User: The target is a GHKL domain-containing protein from Bacteroidota, and the sequence here may be only one domain of it. Target sequence: MEMLHLKSQVNPHFFFNTLNNLYGLVEKDPKEAQSLILKLSDLMRYSIYEGQNEWVSLESEIDYLRNFVELHKNRYHKKVDVKFDTTINAEGYRIMPLLLILLVENAFKHGVEKLRDNAFVKMELIADDGHISFSIINNYDKEEEETNEPGGIGISNLKRRLEIGYKKKHDLHISKDDETFTAQLTLHKV
The binder is a nanobody, numbered straight along its chain rather than by an antibody scheme. Starting template: QVQLAESGGGLVQPGGSLRLSCSASGGILAVYKMGWYRQAPGKQRELVASIPMRFDGKTNYADSVKGRFTISRDNVEKRVYLEMNNLKPEDTAVYYCNAKNSKEEYWGQGTQVTVSS

Here is the predicted structure of the unmutated complex.
């Protein structure tokens, strides 16, 4: 029950905000609105159907992340520098669905959304030797940071999911300096 | 398990230069930081320099080596380097490569650096 609840907690705030942005865009740029509708539909389908599986292909999870990033970038009137590099040495990697998105959403929520300008998010995924390593760095506004655990509630949710699906089969390192937040998650073969 | 091997140590005159290399193998994807430590006879092991393994994060140096030593990495070759310039007798020590993941630290066997006339 707890695992199913955690997996099904798609961020409704993101979807409602995307729908509101889409509503405003329909008259200004109908072609972009059509593109966003298709991307949002793909995200919803993945969350509803693939998100209920115990395991999904790594490629599907990466595609989900790329679509999520594209929808986030289209929401902002400011420039946001986003880079996502992948290096996968073989086919057939499997991953728990909707896991990496918790780190990605955290970077946008606590970094990009709170910065006036010069926001960036850099992501790197490496799959080698049966392990999957995902690293993310974002800048943030020091005066807007929360006083709880680094990464707030989203990171606590990630840690809970890791203890359920990757108990003793993961490494999570989180660090923070004056200007940047970094997370590195390595998932061991299950 | 991460396995580390150092090379590049030796005997050099004061003012000289050496380049240390550390190769890493095993579970290196989880390593977030690598560095060099040194231990002189009768002294405690001390940090010389460290470097994060992802992104262009901040390198750290001991005050005694700032401006003289440079740490760098090559993630493709899975190596970390220490360029040591303007060497002094007090830099004489065994130099150890170090790697950290979220749970553990790993050490090489060390390489001797001797700075003497």
């Amino acid at each position: 029950m707890e695992m199913l609840h955690l997996k099904s907690q798609v961020n409704p705030h993101f979807f409602f905000n995307t729908l509101n942005n889409l509503y405003g865009l329909v008259e200004k740029d109908p072609k972009e609105a059509q593109s966003l509708i298709l991307k949002l539909s793909d995200l919803m389908r993945y969350s509803i159907y693939e998100g209920q599986n115990e395991w999904v292909s790594l490629e599907s999870e990466i595609d989900y992340l790329r679509n999520f990033v594209e929808l986030h970038k289209n929401r902002y009137h400011k420039k946001v520098d986003v880079k996502f590099d992948t290096t996968i040495n073989a086919e057939g990697y499997r991953i728990m669905p909707l896991l990496l998105i918790l780190l990605v959403e955290n970077a946008f929520k606590h970094g990009v959304e709170k910065l006036r300008d010069n926001a960036f998010v850099k992501m790197e995924l490496i799959a080698d030797d049966g392990h999957i390593s995902f690293s993310i760095i974002n800048n943030y506004d020091k005066e807007e940071e929360e006083t709880n655990e680094p990464g707030g509630i989203g990171i606590s949710n990630l840690k809970r999911r890791l203890e359920i699906g990757y108990k003793k089969k993961h490494d999570l390192h989180i660090s923070k300096d004056d200007e940047t937040f970094t997370a590195q998650l390595t998932l061991h073969k299950v | 398990q991460v396995q580390l091997a150092e090379s590049g140590g030796g005997l050099v005159q004061p003012g000289g230069s050496l380049r240390l290399s550390c190769s890493a193998s095993g579970g290196i994807l989880a390593v977030y930081k690598m560095g060099w430590y040194r231990q002189a006879p009768g002294k405690q092991r001390e940090l010389v320099a460290s470097i994060p393994m992802r992104f262009d994060g901040k390198t750290n140096y001991a005050d005694s080596v700032k401006g003289r030593f440079t740490i760098s990495r090559d993630n493709v070759e899975k190596r970390v380097y220490l360029e040591m310039n303007n060497l002094k007798p007090e830099d004489t020590a065994v130099y150890y490569c170090n790697a950290k993941n979220s749970k553990e630290e790993y050490w090489g066997q060390g390489t001797q650096v001797t700075v003497s006339s």
All structures here are computed, and so is every verdict on binding; nothing has been measured.

User: The first candidate carries K103N, in CDR3. In the template, K103's side chain hydrogen-bonds to the backbone of the target's H170. By prediction, does the K103N variant bind the target more tightly than the template does?

Advisor: No, less tightly, and the predicted drop is large. The model finds no placement it trusts, so N103's contacts can't be read. One possible reason is reach: asparagine is shorter than lysine and may not keep the bond to H170. The template keeps K103.

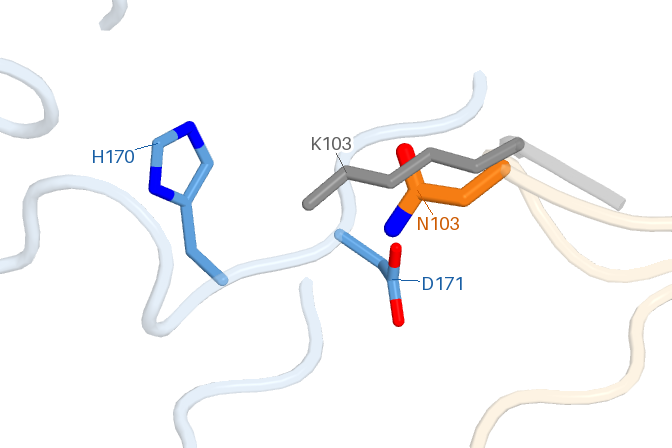
K103N laid onto the template's pose, with the old side chain in gray, the new one in orange and the target's H170 and D171 in blue. Only one of the repeated predictions is pictured each time, with dashes for its possible hydrogen bonds; a bond that most other predictions lack is treated as absent in the text.

User: Next is F55L, in CDR2. F55 lies against the target's K122, S135, I136 and I137. Would you kindly tell me whether the F55L variant looks like a gain or a loss for predicted binding?

Advisor: Seemingly a loss, and a large one. Again the model settles on no reliable pose. Leucine is still greasy, but it is smaller than phenylalanine and has no aromatic ring, so it probably covers this patch less well. F55 stays.

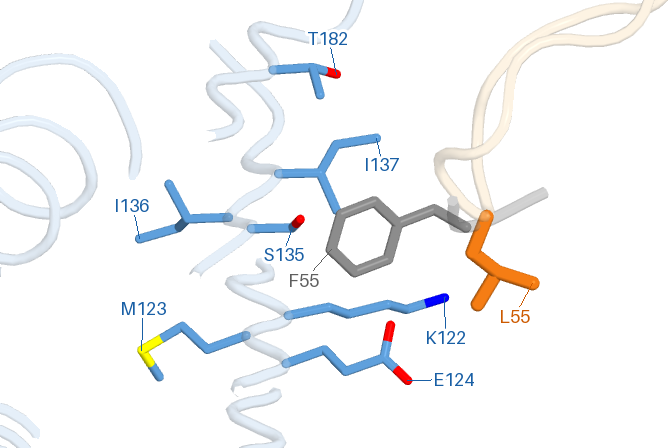
F55L laid onto the template's pose, near the target's K122, S135, I136 and I137.

User: Now G27P, in CDR1. G27 has no steady contact with the target. Is the G27P variant predicted to bind the target more strongly?

Advisor: Yes, it appears to bind more strongly, by a clear step. P27 makes no steady contact of its own, but nearby L29 now also packs against the target's H131. Proline is stiffer than glycine, so it may help hold the loop in a useful shape; that is an inference. The template now carries P27.

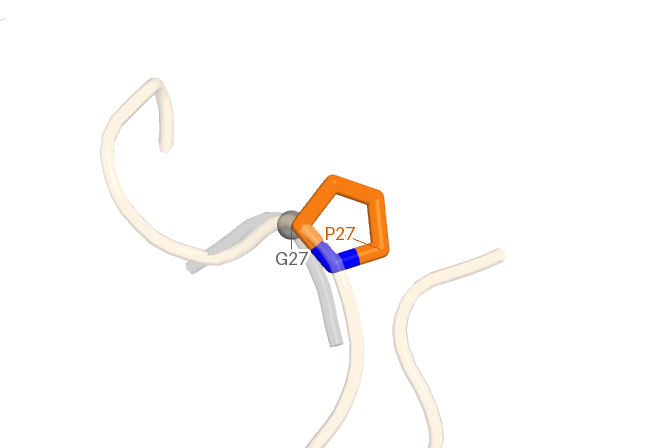
G27P in CDR1, with no target residue close enough to be drawn.

User: On that template, consider A30E, also in CDR1. A30 is a small residue resting against the target's D171 and T186. I'd welcome your opinion: does A30E push the predicted affinity up or down?

Advisor: Down, a long way. The model offers no dependable pose. The likeliest trouble is charge: glutamate is negative, and so is the target's D171 beside it. A30 stays.

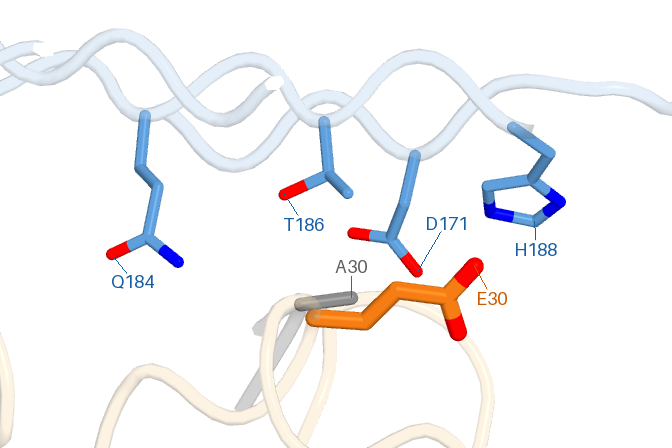
A30E laid onto the template's pose, near the target's D171, Q184, T186 and H188.

User: The next candidate has two CDR3 edits, N101T+S102G. N101 only grazes the target's D171. S102 hydrogen-bonds to D171 through both backbone and side chain, and packs against H173. Assess whether the pair damages predicted binding.

Advisor: It doesn't; predicted binding plainly improves. T101 now hydrogen-bonds to D171, G102 keeps its backbone bond there, and the backbone of K103 adds another. S102's packing on H173 is gone, as is a backbone bond from L29 to the target's T186. The gain may come from a tighter grip on D171, but the edits came together, so neither can claim it alone. The template now carries T101 and G102 as well as P27.

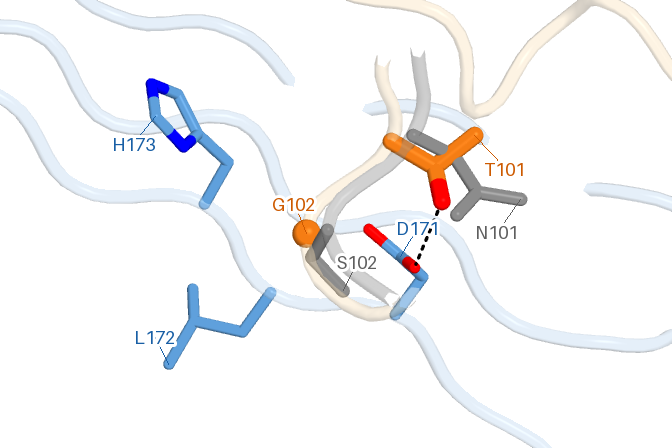
N101T+S102G in CDR3, near the target's D171, L172 and H173.

User: Take G102D on this template. G102 has no side chain, and its backbone hydrogen-bonds to the target's D171. Does the G102D variant bind more tightly than the template, as far as the models can tell?

Advisor: No, far less tightly by prediction, with no pose to rely on. Aspartate puts a negative charge next to the target's own D171, and the two would be expected to repel. G102 stays.

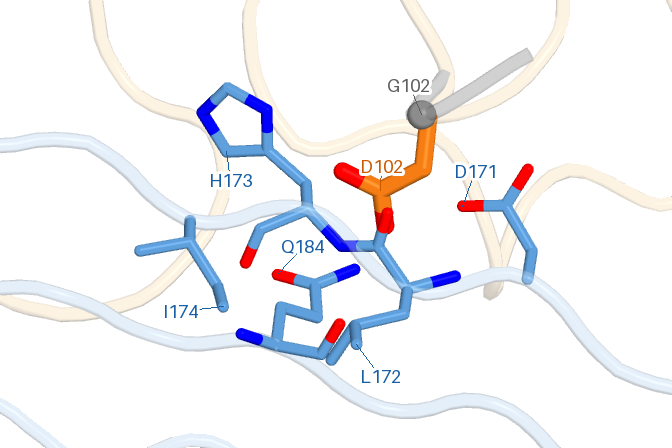
G102D laid onto the template's pose, near the target's D171, L172 and H173.

User: Back to position 30, this time with A30G. A30 still packs on the target's D171 and T186. Is the A30G variant a gain or a loss for predicted binding, in your view?

Advisor: Seemingly a loss, plain but not among the largest. G30 only brushes D171, Q184 and T186, and T101's hydrogen bond to D171 disappears too. Glycine lacks even alanine's methyl group, so the likely cost is lost packing. A30 stays.

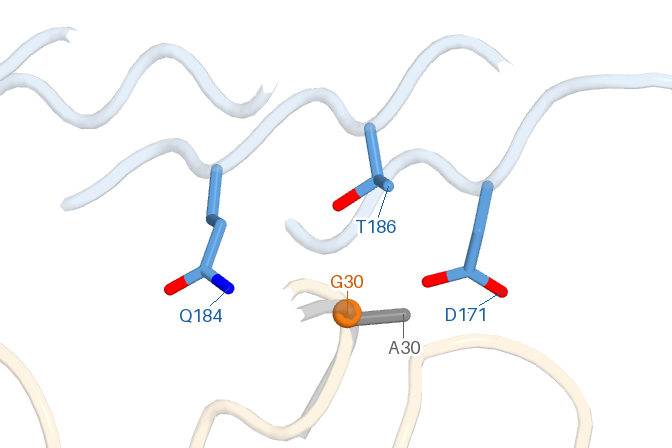
A30G in CDR1, near the target's D171, Q184 and T186.

User: Next comes Y32T, in CDR1. The ring of Y32 packs against the target's H173. Is the Y32T variant predicted to bind the target more strongly?

Advisor: No, it appears to bind much more weakly, and its pose can't be trusted. Threonine is small and has no ring, so it probably can't cover H173 as tyrosine does. Y32 stays.

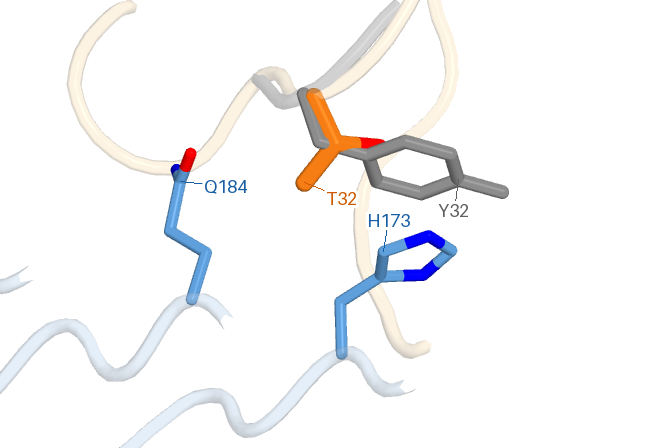
Y32T in CDR1, near the target's H173 and Q184.

User: What about Y32N? It replaces the same ring over H173 with a small polar side chain. Does it push the predicted affinity up or down?

Advisor: Down, and again by a lot. Yet N32 is still modelled packing on H173, so the contact list alone doesn't explain the size of the drop. Asparagine's smaller, non-aromatic surface is a plausible part of it. Y32 stays.

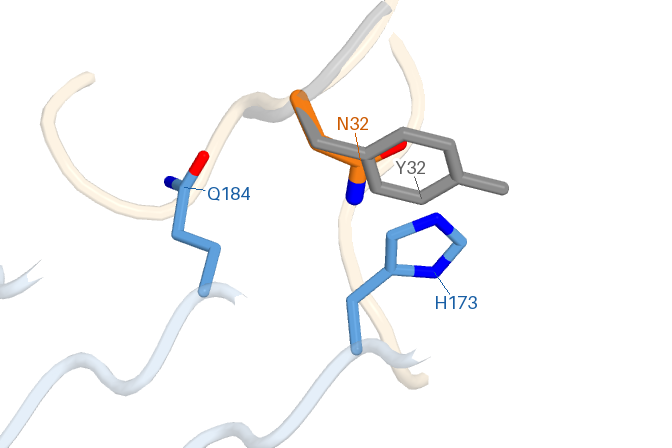
Y32N in CDR1, near the target's H173 and Q184.

User: Now a pair in CDR1, L29W+Y32F. L29 packs on the target's I126, D128, H131 and S133, and its backbone hydrogen-bonds to Q184. Y32 packs on H173. Assess whether the pair damages predicted binding.

Advisor: It does; predicted binding suffers, plainly though not drastically. F32 still packs on H173. W29 gains a side-chain hydrogen bond to D128 and backbone bonds to S133 and T186, but no longer packs on H131 or S133. Tryptophan's bulk may fit this spot poorly, though with more hydrogen bonds and a weaker prediction, the contacts don't settle it. Nor can the two edits be separated. The template keeps L29 and Y32.

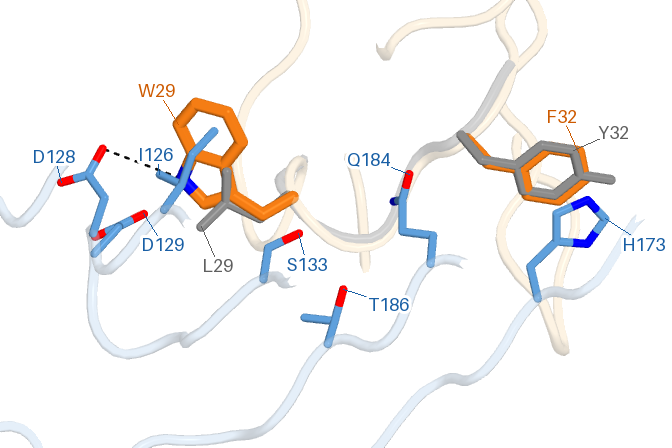
L29W+Y32F in CDR1, near the target's I126, D128, S133 and H173.

User: Another pair is L29I+T101V. L29 has the contacts just described, and T101 hydrogen-bonds to the target's D171. Is the variant predicted to bind more tightly than the template?

Advisor: No, less tightly, by a clear margin. I29 loses its packing on I126 but gains a backbone bond to S133. V101 packs on D171 instead of hydrogen-bonding to it, and the backbone bonds from G102 and K103 to D171 vanish, as does A30's packing there. New contacts from P27 to H131 and from Y32 to H173 don't make up for it. Valine's side chain can't hydrogen-bond, which may weaken the hold on D171, but the pair leaves each edit's share unknown. L29 and T101 stay.

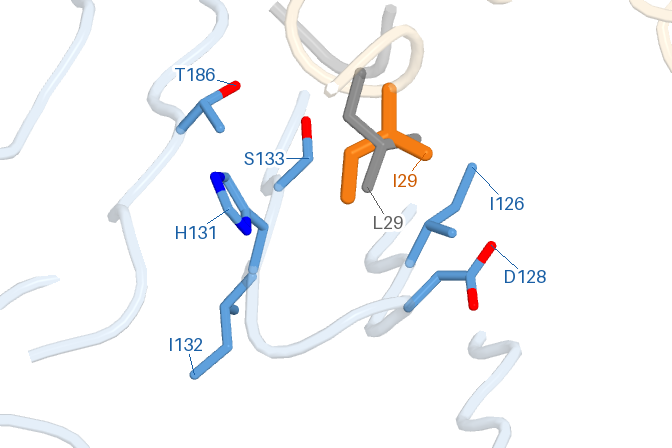
L29I, from the pair L29I+T101V, near the target's I126, D128, H131 and S133.

User: Turning to CDR2, the candidate is R54T. R54 forms a salt bridge with the target's E124 and packs on S135. Would you call R54T a gain or a loss for predicted binding?

Advisor: Seemingly a loss, and a large one, with no believable pose. Threonine is uncharged and much shorter, so it can't replace the salt bridge to E124. R54 stays.

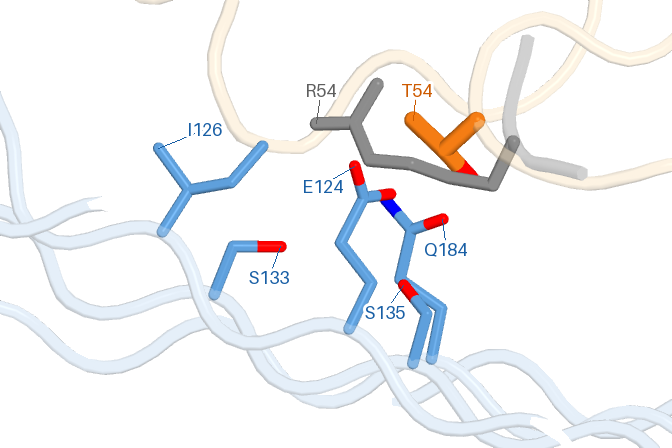
R54T laid onto the template's pose, near the target's E124, S133 and S135.

User: K103N comes up again, now on a template with P27, T101 and G102. Here K103 meets the target only through a backbone hydrogen bond to D171. Is this variant predicted to bind more strongly?

Advisor: Yes, it appears to bind more strongly, by a clear step, though the same edit fell far short on the starting design. N103 keeps the backbone bond to D171, and its side chain hydrogen-bonds to both D171 and the backbone of H170. L29 also gains a backbone bond to S133. A short polar side chain seems to suit the loop as it is now, so the surroundings probably decide this edit. The template now carries N103 too.

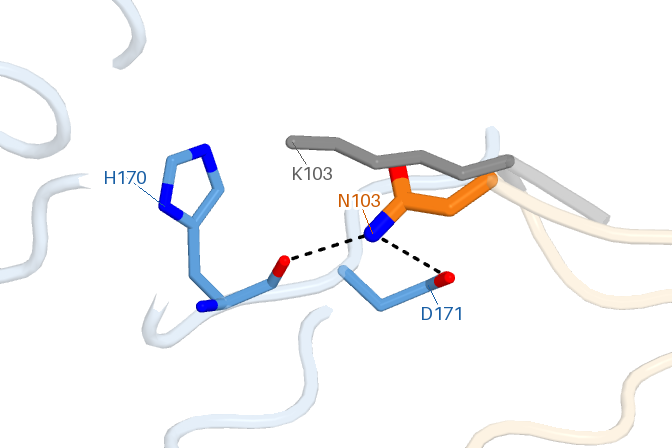
K103N on the later template, near the target's H170 and D171.

User: Next is K33V+D56E, one edit in CDR1 and one in CDR2. Neither K33 nor D56 has a steady contact with the target. Does the pair push the predicted affinity up or down?

Advisor: Neither direction, it seems. V33 and E56 don't touch the target steadily either, which fits a flat result. R54 picks up a hydrogen bond to S133, with no visible benefit. The template stays as it was.

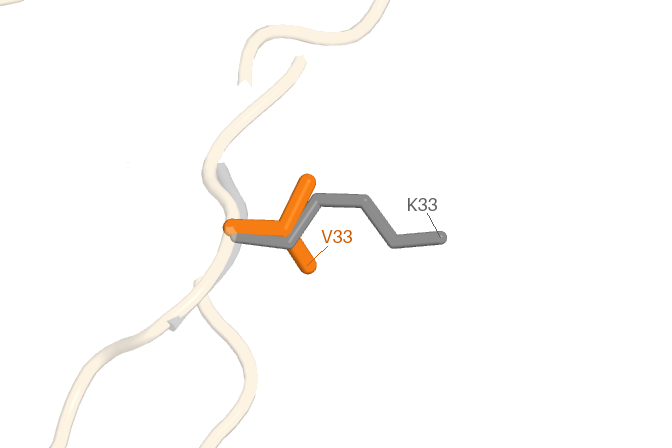
K33V, from the pair K33V+D56E, with no target residue close enough to be drawn.

User: A30E also returns, on the template with N103. A30 packs on the target's D171 and T186. Assess whether the edit damages predicted binding here.

Advisor: It does; predicted binding suffers badly. This time there is a pose to read. E30 hydrogen-bonds to H188 and, through its backbone, to Q184, but it sits close to D171 with the same negative charge. L29 also loses its packing on H131 and its backbone bond to S133. Repulsion at D171 is the likeliest reason, and it fits the earlier A30E result. A30 stays.

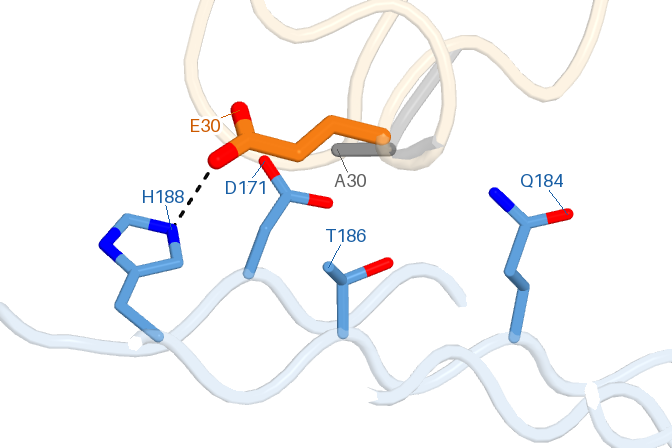
A30E on the later template, near the target's D171, Q184, T186 and H188.

User: Which design comes out best overall?

Advisor: The template as it now stands, with G27P, N101T, S102G and K103N. It is predicted to bind far more strongly than the starting design, and the model is moderately confident in its interface. Best design: QVQLAESGGGLVQPGGSLRLSCSASGPILAVYKMGWYRQAPGKQRELVASIPMRFDGKTNYADSVKGRFTISRDNVEKRVYLEMNNLKPEDTAVYYCNAKTGNEEYWGQGTQVTVSS

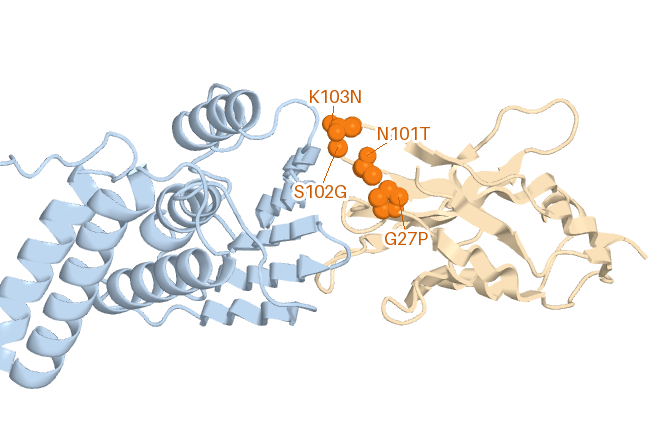
The whole complex, with the target in pale blue, the binder in pale orange and the side chains that differ from the start shown as orange spheres.

User: So what does this target want from a binder?

Advisor: The predictions favor a binder that meets D171 with hydrogen bonds and no negative charge. T101, G102 and N103 all bond to it in the best design. Acids nearby do badly: A30E falls far behind twice, and G102D once. Position 30 wants something small but not bare, since glycine is also predicted to be weaker than alanine.

Position 32 wants an aromatic ring over H173. Threonine and asparagine both fare much worse there, while phenylalanine was tried only alongside L29W, so the value of tyrosine's hydroxyl stays open. In CDR2, position 55 favors a large aromatic against K122, I136 and I137, and position 54 a long positive side chain to pair with E124, though each was tested with just one replacement.

L29 looks well suited to the patch around I126, D128, H131 and S133, but its replacements were tested only in pairs, so that lesson is tentative. So is the preference for threonine at 101, since valine there came with L29I. At 103, asparagine is favored only once the rest of the loop has changed, which is a reason to retry a failed edit on a new template. And G27P suggests that a residue with no steady target contact can still matter, perhaps by shaping the loop that does the touching.